# What makes a minibinder better against a putative glutamine amidotransferase from Balneolales

The target is a putative glutamine amidotransferase from Balneolales, and the binder is an 80-residue minibinder.

Target sequence: MSKRPNIGVTGPDKGGQAAWWFTWFAIFIHGGRAIRIRPQEGIPDDDIHGLVIGGGADINPTYYRSDEVKDLLSEDQDVSGLRQFFIYLATIFFFPFIYLIRKMFSTSASGVDKERDELEFTILKQALDKGIPILGICRGAQLINIHLGGTLHGDISNYYTEQPQVKTVWPKKKVRLAAESILHRILGHQFVWVNALHNQAVDTLGSDLKIVAREENGVVQAVEHESRDFVLGVQWHPEYMPQIPPQRRIFQKLVGEARIFLSRSK

Starting binder: SEELENALEALDIFAEIFKNSEDAKEMKEAIEKFKEILRNGGNDKEFYELLKDFIKKTNGTPDSLFFLHMMTIIFLIVTD

The predicted pose of the binder on its target:
């Protein structure tokens, strides 16, 4: 088998453990090697063949709903329905964390981890200069846009006319994908439901970017570079949907492009 | 398959990460059983019984719930 390409994954010095493990897993199962990049440690000595600019949100295990899970597993299940039961079980773990993640992004819209931002802009510039494939997740999509000269809306909450349902397992957004985009080829549908958890969105677009996903209300959900093989920013969290094959394929494509870069750079 | 081999290797990495957890023994035992289930084609009933046994033994601690979630995801991926 071919050598595992090194995929840098940015994140904060403190927290971000669940985001790290889910992103690491998504990279690992597709044959990559994730390298954690944090401000304290700085830019790694390792050669980087792909880059993930991670979201800021962490999932704290203490927020899992132990009583609900224990109750579900204490009951006998019809064997013929077990696959759907496993999908349901994998889905419900995120409800409390999604709610808290939305709150964290609301408060952090005015607060910035300057050391993380500086590191991420530095490594993003290096990756773009070298032609390294890049995935930006949530804040990472925004950073790609800003680096290329775009702007963000400061608060997009006024684009929404309904209160989020606290009882829903996922606060989902319906997104239309641009035909002929890398993202559309990966996801395989014109419309998809995503776990969008953000207060900020792209306002004006950076140079050489194109919009490849929008909500029905016009909020931008994904951008990609017009000419690079893989520079993609998504506002949702595909790392938290590994049970959904199209969402896993985002990481599969990233690792594949990183493997191509590795082979060219010999 | 490559997904299966990567999943088996990932489980060993998780065991090492959680070696100091209060549930480390139960996780290690669950991993051994889970690997066997995956190698034998991923029987749904056997995996369900593994989850029931695991949650009962760990009484739903935060680490055990995270690990249960990861096992469920791995099962869905490998048996897809």
């Amino acid at each position: 088998m071919s050598k595992r390409p090194n995929i840098g994954v940015t994140g904060p010095d403190k927290g971000g453990q669940a985001a790290w493990w889910f992103t690491w897993f998504a990279i690992f199962i597709h044959g990559g090697r994730a390298i954690r990049i944090r401000p304290q440690e700085g830019i790694p000595d390792d050669d980087i063949h792909g880059l993930v600019i991670g979201g800021g949100a962490d999932i704290n295990p203490t927020y899992y709903r132990s009583d609900e899970v224990k109750d579900l597993l204490s009951e006998d299940q019809d064997v013929s329905g077990l696959r759907q039961f496993f999908i349901y079980l994998a889905t419900i773990f995120f409800f409390p964390f999604i709610y808290l993640i939305r709150k964290m992004f609301s408060t952090s819209a005015s607060g910035v981890d300057k050391e993380r931002d500086e590191l991420e802009f530095t490594i993003l510039k290096q990756a773009l200069d070298k032609g390294i494939p890049i995935l930006g997740i949530c804040r990472g999509a925004q950073l790609i846009n800003i680096h290329l000269g775009g702007t963000l809306h400061g608060d997009i909450s006024n684009y929404y006319t309904e209160q989020p349902q606290v009882k829903t397992v996922w606060p989902k957004k319906k997104v239309r994908l641009a035909a002929e985009s890398i993202l559309h080829r990966i996801l395989g549908h014109q419309f998809v439901w995503v776990n969008a958890l953000h207060n900020q969105a792209v306002d004006t677009l950076g140079s050489d970017l194109k919009i490849v996903a929008r909500e029905e209300n016009g909020v931008v959900q994904a951008v990609e570079h017009e000419s690079r093989d893989f520079v993609l920013g998504v506002q949702w969290h595909p790392e938290y949907m590994p049970q959904i094959p199209p969402q896993r394929r985002i990481f599969q494509k990233l690792v594949g492009e990183a493997r191509i870069f590795l082979s060219r750079s010999k | 398959s490559e997904e299966l081999e990567n999943a088996l290797e990932a489980l060993d990495i998780f065991a090492e990460i959680f070696k100091n957890s209060e549930d480390a023994k139960e996780m290690k035992e669950a991993i051994e059983k889970f690997k066997e289930i995956l190698r034998n084609g991923g029987n749904d009933k056997e995996f369900y019984e593994l989850l029931k046994d695991f949650i009962k033994k760990t009484n739903g601690t935060p680490d055990s719930l995270f690990f249960l979630h990861m096992m469920t995801i791995i099962f869905l991926i490998v048996t897809d």

Every structure here is a computed model, and every verdict on binding comes from interface scores on such models, not from a measurement.

1. The first mutant puts tyrosine in place of Ile17, valine in place of Phe66 and tyrosine in place of Ile74. Predicted binding is greatly reduced, so the starting design stays the running best. In that design, Ile17 on the binder's first helix rests on target Trp21, while Phe66 and Ile74 on its last helix cover Trp21, Phe22 and Tyr64, and Phe25, respectively. The model cannot place the mutant with any confidence, so there are no new contacts to read. One plausible factor is that valine is too small to replace the aromatic ring of Phe66, but the three changes are not separated.

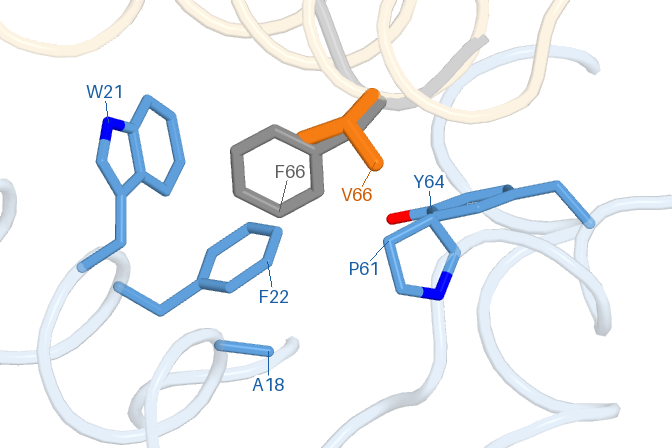
Close-up of valine in place of Phe66, near target residues Trp21, Phe22 and Tyr64, with the old side chain in gray, the new one in orange and the target in blue. Each close-up shows one of several predicted models, with close polar atoms joined by dashes; some don't hold up in repeat predictions, and the text doesn't count them.

2. Next come lysine in place of Ile17 and phenylalanine in place of Leu68. Together they are predicted to be strongly advantageous, and both are carried forward. Lys17 still lies against target Trp21, as the isoleucine did. On the last helix, Leu68 touches Leu89 and Phe93 of the target; Phe68 keeps both and adds Val69 and Leu73. The larger aromatic side chain probably covers more of this greasy patch, though the mutant doesn't show how much of the gain belongs to each change.

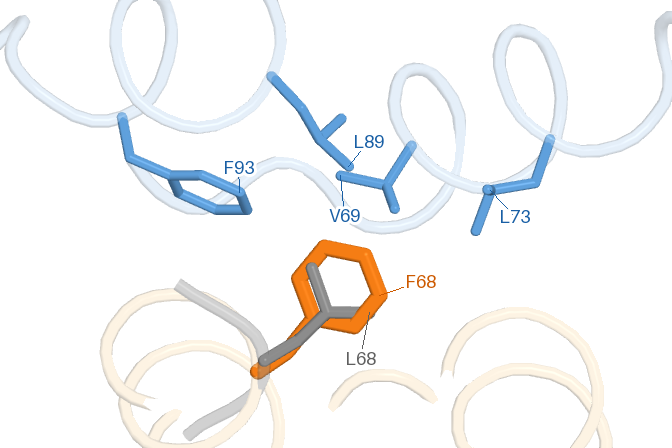
Close-up of phenylalanine in place of Leu68, with target residues Val69, Leu73, Leu89 and Phe93.

3. This mutant has arginine in place of Tyr48, valine in place of Lys52 and methionine in place of Ile73. Predicted binding is reduced, and none of the three is kept. Tyr48, on the third helix, touches target Leu73, Gln77, Leu82, Phe85 and Phe86, and its side chain hydrogen-bonds to the backbone of Glu75. Arg48 retains only Phe86. Val52 loses the contact Lys52 had with Leu73, whereas Met73 keeps Pro242 and adds Gln243. A charged arginine is likely a poor stand-in for an aromatic ring in this mostly greasy pocket.

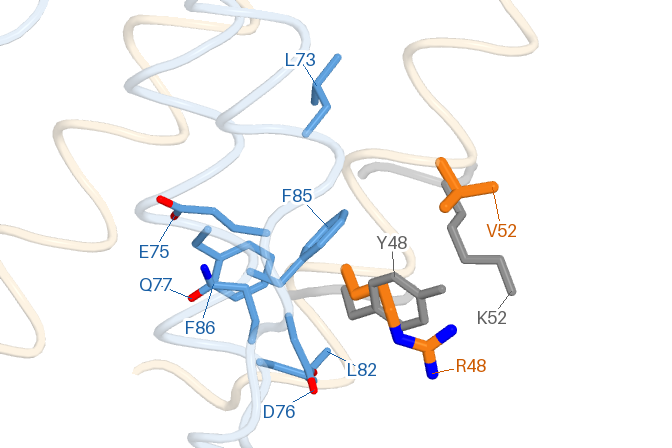
Close-up of arginine in place of Tyr48 and valine in place of Lys52, around target residues Leu73, Glu75, Gln77, Leu82, Phe85 and Phe86.

4. Here tyrosine takes the place of Leu65, methionine that of Phe68 and tryptophan that of Asp80. The combination is predicted to be badly damaging, and the running best stands. Tyr65 actually gains target Val69 and Phe93 while keeping Tyr64 and Ser66. Met68, however, gives up Val69 and Leu89, holding only Leu73 and Phe93. At the binder's last residue, Asp80 has a salt bridge with target Arg248; Trp80 sits on Pro245 instead. Losing that charge pairing may contribute, since tryptophan carries no charge to offer the arginine.

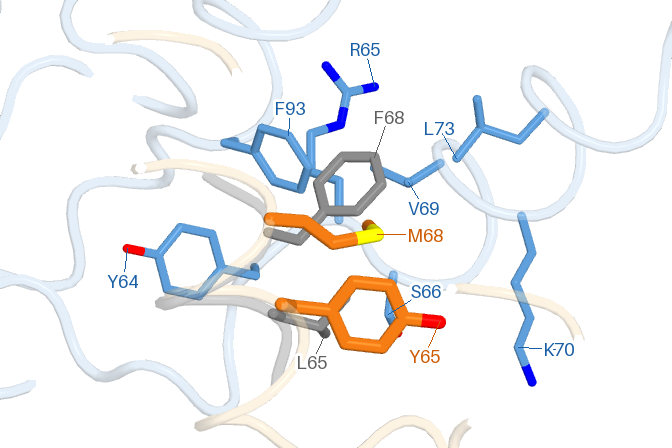
Close-up of tyrosine in place of Leu65 and methionine in place of Phe68, by target residues Tyr64, Val69, Leu73 and Phe93.

5. Now asparagine replaces both Leu51 and Lys52, and phenylalanine goes in place of Leu76. Predicted binding drops sharply, and the running best is unchanged. On the third helix, Leu51 had touched target Phe86 and Lys52 had touched Leu73; neither asparagine makes a lasting contact. Phe76, on the last helix, still meets Arg83, Phe86 and Ile87 but loses Gln243 and the hydrogen bond from the binder's backbone to Arg83. The whole binder also shifts, and Tyr48 loses its bond to the backbone of Glu75. Polar Asn51 is probably a weak partner for greasy Phe86, but the shift blurs any single cause.

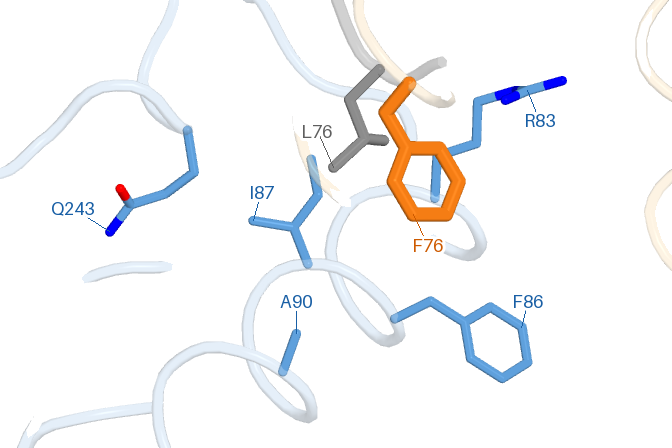
Close-up of phenylalanine in place of Leu76, with target residues Arg83, Phe86, Ile87 and Gln243.

6. Three neighbors on the last helix change together: isoleucine in place of Thr72, asparagine in place of Ile73 and tyrosine in place of Phe75. Predicted binding is improved, and all three join the running best. Thr72 touches target Phe86; Ile72 does too, and reaches Leu89. Asn73 keeps the contact with Pro242 and adds a side-chain hydrogen bond to the backbone of Gln243. Tyr75 stays on Phe86, as the phenylalanine did. The extra greasy surface of Ile72 likely suits Phe86 and Leu89, although this mutant alone cannot rank the three changes.

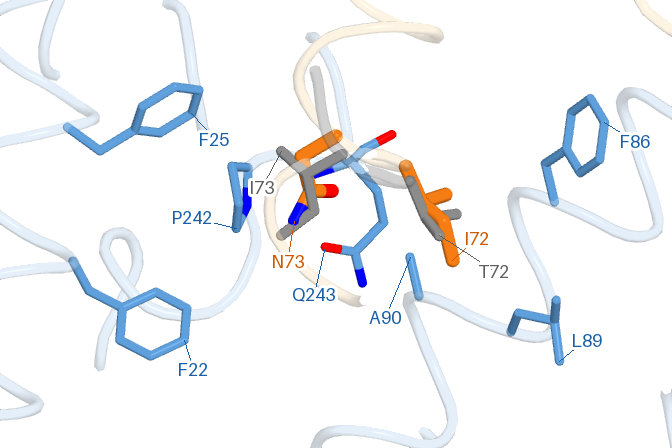
Close-up of asparagine in place of Ile73 and isoleucine in place of Thr72, near target residues Phe86, Leu89, Pro242 and Gln243.

7. The changes are aspartate in place of Glu2 and lysine in place of Glu9. Predicted binding is greatly reduced, and neither is kept. Glu2, near the binder's start, makes only glancing contact with target Gly31 and Arg259, and Asp2 makes none that lasts. Glu9, on the first helix, forms a salt bridge with target Arg4 and rests on Phe28. Lys9 still meets Phe28 but brings a positive charge close to Arg4. Swapping attraction for repulsion is the likeliest reason for the drop.

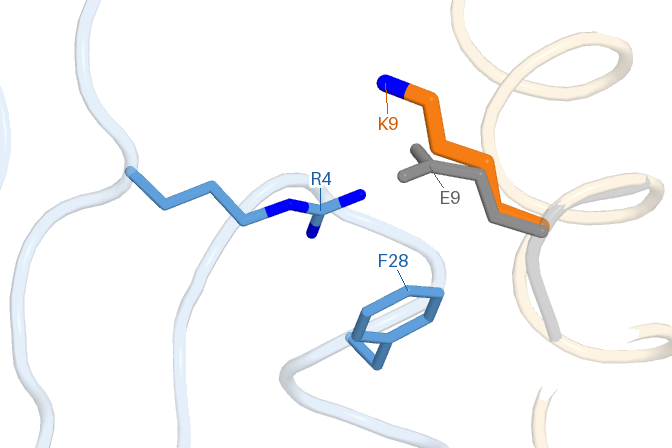
Close-up of lysine in place of Glu9, beside target residues Arg4 and Phe28.

8. This mutant combines asparagine in place of Tyr48, valine in place of Phe68 and aspartate in place of Ile77. It is predicted to be severely damaging, so the running best holds. Before the changes, Tyr48 and Phe68 cover the greasy patch around target Leu73, and Ile77 touches Phe25, Ile29 and Arg248. Afterward, the model has no trustworthy placement for the binder, so new contacts cannot be compared. All three side chains become smaller or more polar where the target is largely hydrophobic, which plausibly weakens the fit.

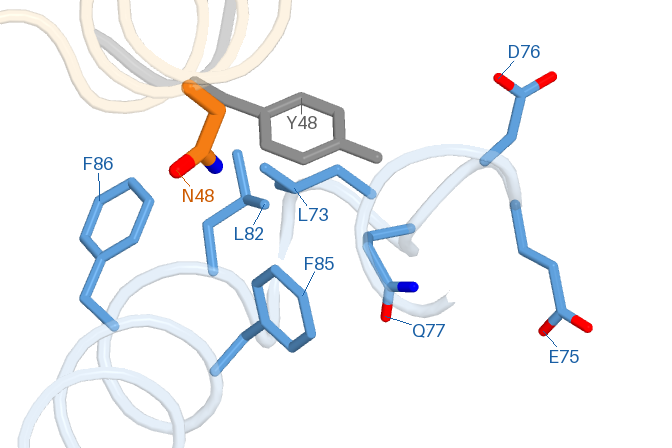
Close-up of asparagine in place of Tyr48, laid onto the earlier design's pose, with target residues Leu73, Glu75, Gln77, Leu82, Phe85 and Phe86.

9. Threonine goes in place of Ile72 and isoleucine in place of Asn73, restoring the starting residues at both positions while Tyr75 stays. Predicted binding is far weaker, and the running best keeps Ile72 and Asn73. Thr72 retains target Phe86 but loses Leu89. Ile73 keeps Pro242 and gains Phe25, yet gives up the hydrogen bond to the backbone of Gln243. This suggests that the pair at 72 and 73 matters to the running best, perhaps through the greasy reach of Ile72, though it doesn't divide the credit between them.

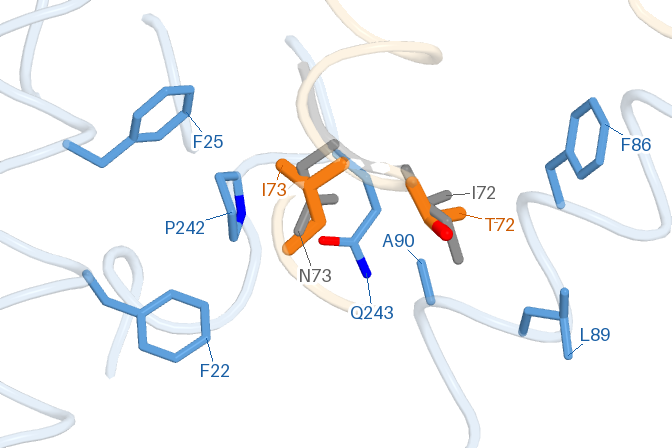
Close-up of isoleucine in place of Asn73 and threonine in place of Ile72, around target residues Phe25, Phe86, Leu89, Pro242 and Gln243.

10. The next set is histidine in place of Asn6, isoleucine in place of Tyr48 and leucine in place of Ile74. Predicted binding is reduced, and the running best remains. On the first helix, His6 keeps its contact with target Ile29 and the bond to that residue's backbone, but loses the hydrogen bond to Arg4. Ile48 still touches Leu73, Leu82, Phe85 and Phe86, while the contact with Gln77 and the bond to the backbone of Glu75 disappear. Leu74 stays on Phe25. The lost polar contacts are a reasonable explanation, because isoleucine has no side-chain group that can hydrogen-bond.

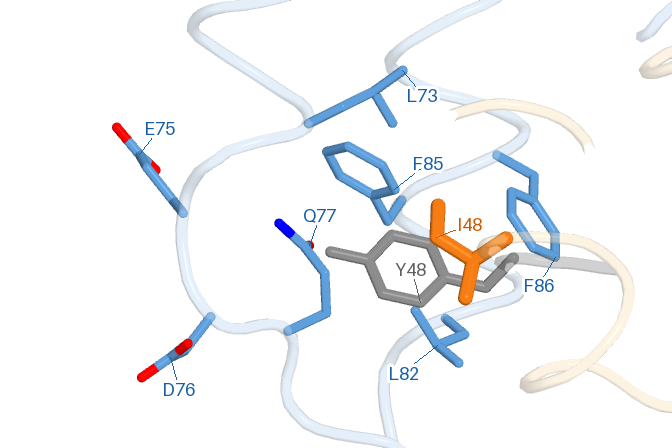
Close-up of isoleucine in place of Tyr48, with target residues Leu73, Glu75, Gln77, Leu82, Phe85 and Phe86.

11. Three conservative swaps follow: arginine in place of Lys17, leucine in place of Ile55 and isoleucine in place of Leu76. As a set they are tolerated, with predicted binding essentially unchanged, and the running best is left as it was. Arg17 lies on target Trp21 just as Lys17 does. Leu55, on the third helix, keeps Lys70 and Leu73 but drops Val69. Ile76 preserves the backbone hydrogen bond to Arg83 and the contacts with Phe86 and Ile87. Charge and greasy character are kept throughout, which fits the flat result.

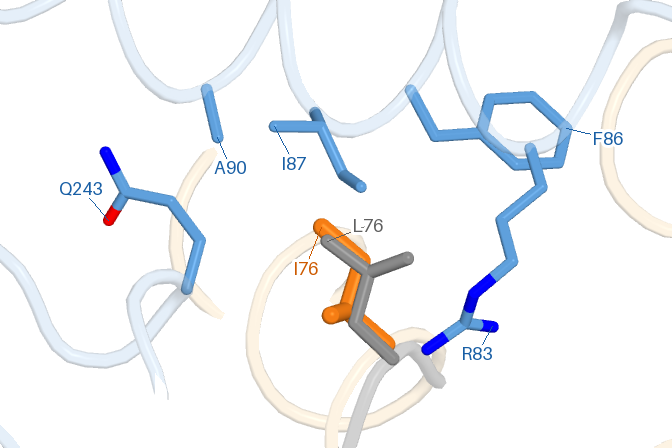
Close-up of isoleucine in place of Leu76, by target residues Arg83, Phe86, Ile87 and Gln243.

12. Methionine in place of His69 is paired with phenylalanine in place of Asn73. The pair is predicted to be highly damaging, and neither change is adopted. His69, on the last helix, touches target Phe22, Ala90 and Phe93; Met69 keeps only Phe93. Phe73 moves into contact with Phe22, Ala90 and Phe94 and still meets Pro242, but lacks the hydrogen bond to the backbone of Gln243. The bulky ring may be displacing its neighbor at 69, though that remains a guess.

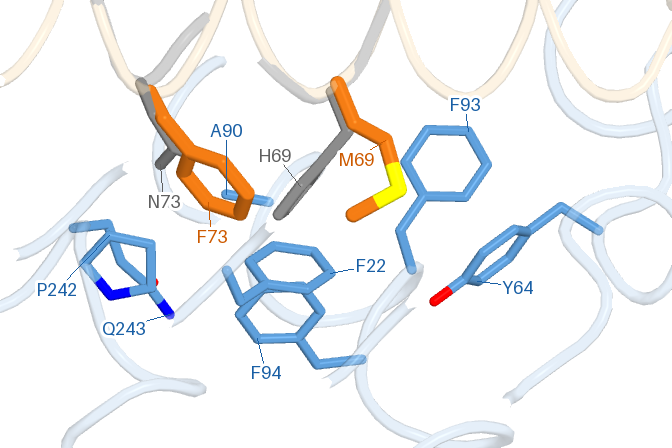
Close-up of phenylalanine in place of Asn73 and methionine in place of His69, near target residues Phe22, Ala90, Phe93, Pro242 and Gln243.

13. On the third helix, tryptophan stands in place of Tyr48 and methionine in place of Leu51. Predicted binding is reduced, and the running best keeps both original residues. Trp48 touches the same five target side chains as Tyr48: Leu73, Gln77, Leu82, Phe85 and Phe86. Met51 likewise stays on Phe86. What disappears is the hydrogen bond from residue 48 to the backbone of Glu75, so that loss is the most likely reason, even with an aromatic ring still in place.

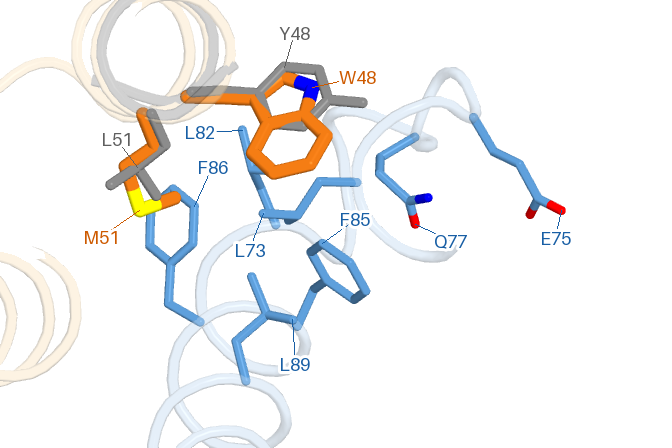
Close-up of tryptophan in place of Tyr48 and methionine in place of Leu51, with target residues Leu73, Glu75, Gln77, Leu82, Phe85 and Phe86.

14. Two small changes come together: valine in place of Ala7 and glutamate in place of Asp44. Predicted binding falls a long way, and the running best stays. Val7, on the first helix, only grazes target Ile29, exactly as Ala7 does. Glu44, on the third helix, keeps Leu82 but loses Phe86. The negative charge is retained and only the side-chain length differs, so these contacts do not explain so large a drop.

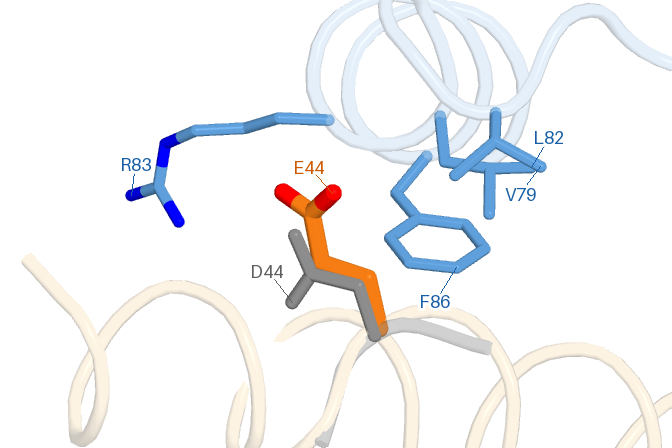
Close-up of glutamate in place of Asp44, around target residues Leu82, Arg83 and Phe86.

15. Tyrosine in place of His69 is tried with leucine in place of Asn73. The pair is predicted to be very damaging, and the running best is retained. Tyr69 loses target Phe22 but keeps Ala90 and Phe93, adds Phe94 and Phe97, and hydrogen-bonds to the backbone of Ala90. Leu73 keeps Pro242 and gains Phe25 while losing the bond to the backbone of Gln243. Since several contacts are gained, the local picture does not account for the size of the loss.

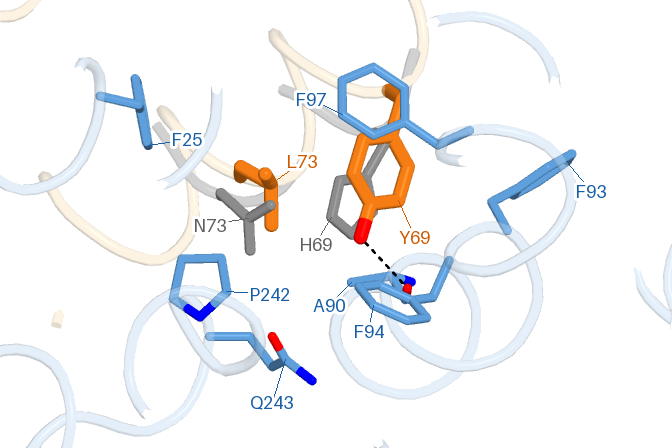
Close-up of tyrosine in place of His69 and leucine in place of Asn73, beside target residues Phe25, Ala90, Phe93, Phe94, Pro242 and Gln243.

16. Tyrosine in place of Glu3 is combined with isoleucine in place of Leu76. Predicted binding is improved, and both changes enter the running best. Glu3, on the first helix, hardly meets target Ile29; Tyr3 rests on Ile29 and His30 and hydrogen-bonds to His30. Ile76 keeps the backbone bond to Arg83 and the contacts with Phe86 and Ile87. Because the same isoleucine was part of a tolerated set earlier, Tyr3 is the likelier source of the gain, but it was never tested alone.

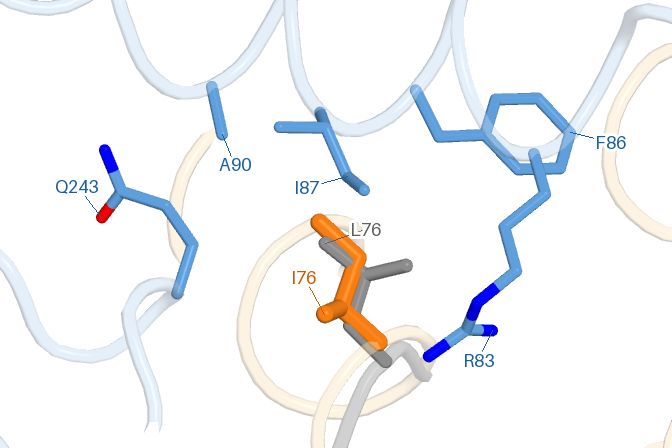
Close-up of isoleucine in place of Leu76, with target residues Arg83, Phe86, Ile87 and Gln243.

This last mutant is the overall best, with predicted binding far better than that of the starting design. It carries Tyr3, Lys17, Phe68, Ile72, Asn73, Tyr75 and Ile76.

Final binder: SEYLENALEALDIFAEKFKNSEDAKEMKEAIEKFKEILRNGGNDKEFYELLKDFIKKTNGTPDSLFFFHMMINIYIIVTD

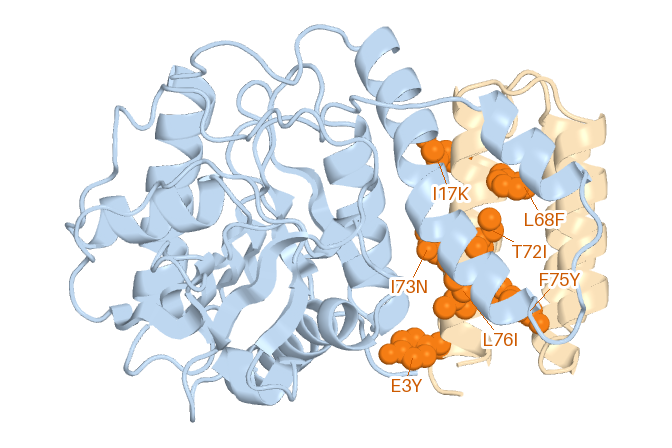
The whole final complex, with the target in pale blue, the binder in pale orange and the side chains that differ from the start as orange spheres.

What does this target want from a binder? The predictions favor a greasy last helix: an aromatic at 68 for Val69, Leu73 and Phe93, isoleucine at 72 for Phe86 and Leu89, and leucine or isoleucine at 76. They favor asparagine at 73 beside Pro242, since each mutant that put a greasy residue back there did worse, always with a second change alongside. Its bond to Gln243 comes and goes, so that bond may not be the reason. Histidine is the safer choice at 69.

On the third helix, keep Tyr48: arginine, asparagine, isoleucine and tryptophan all appear in weaker mutants, which points to a need for both the ring and the hydrogen bond to Glu75. On the first helix, keep a negative charge at 9 to face Arg4, and prefer tyrosine at 3; lysine or arginine is acceptable at 17. Avoid positive charge near Arg4, and be wary of polar replacements at 51 or 77, where the evidence comes only from combined changes.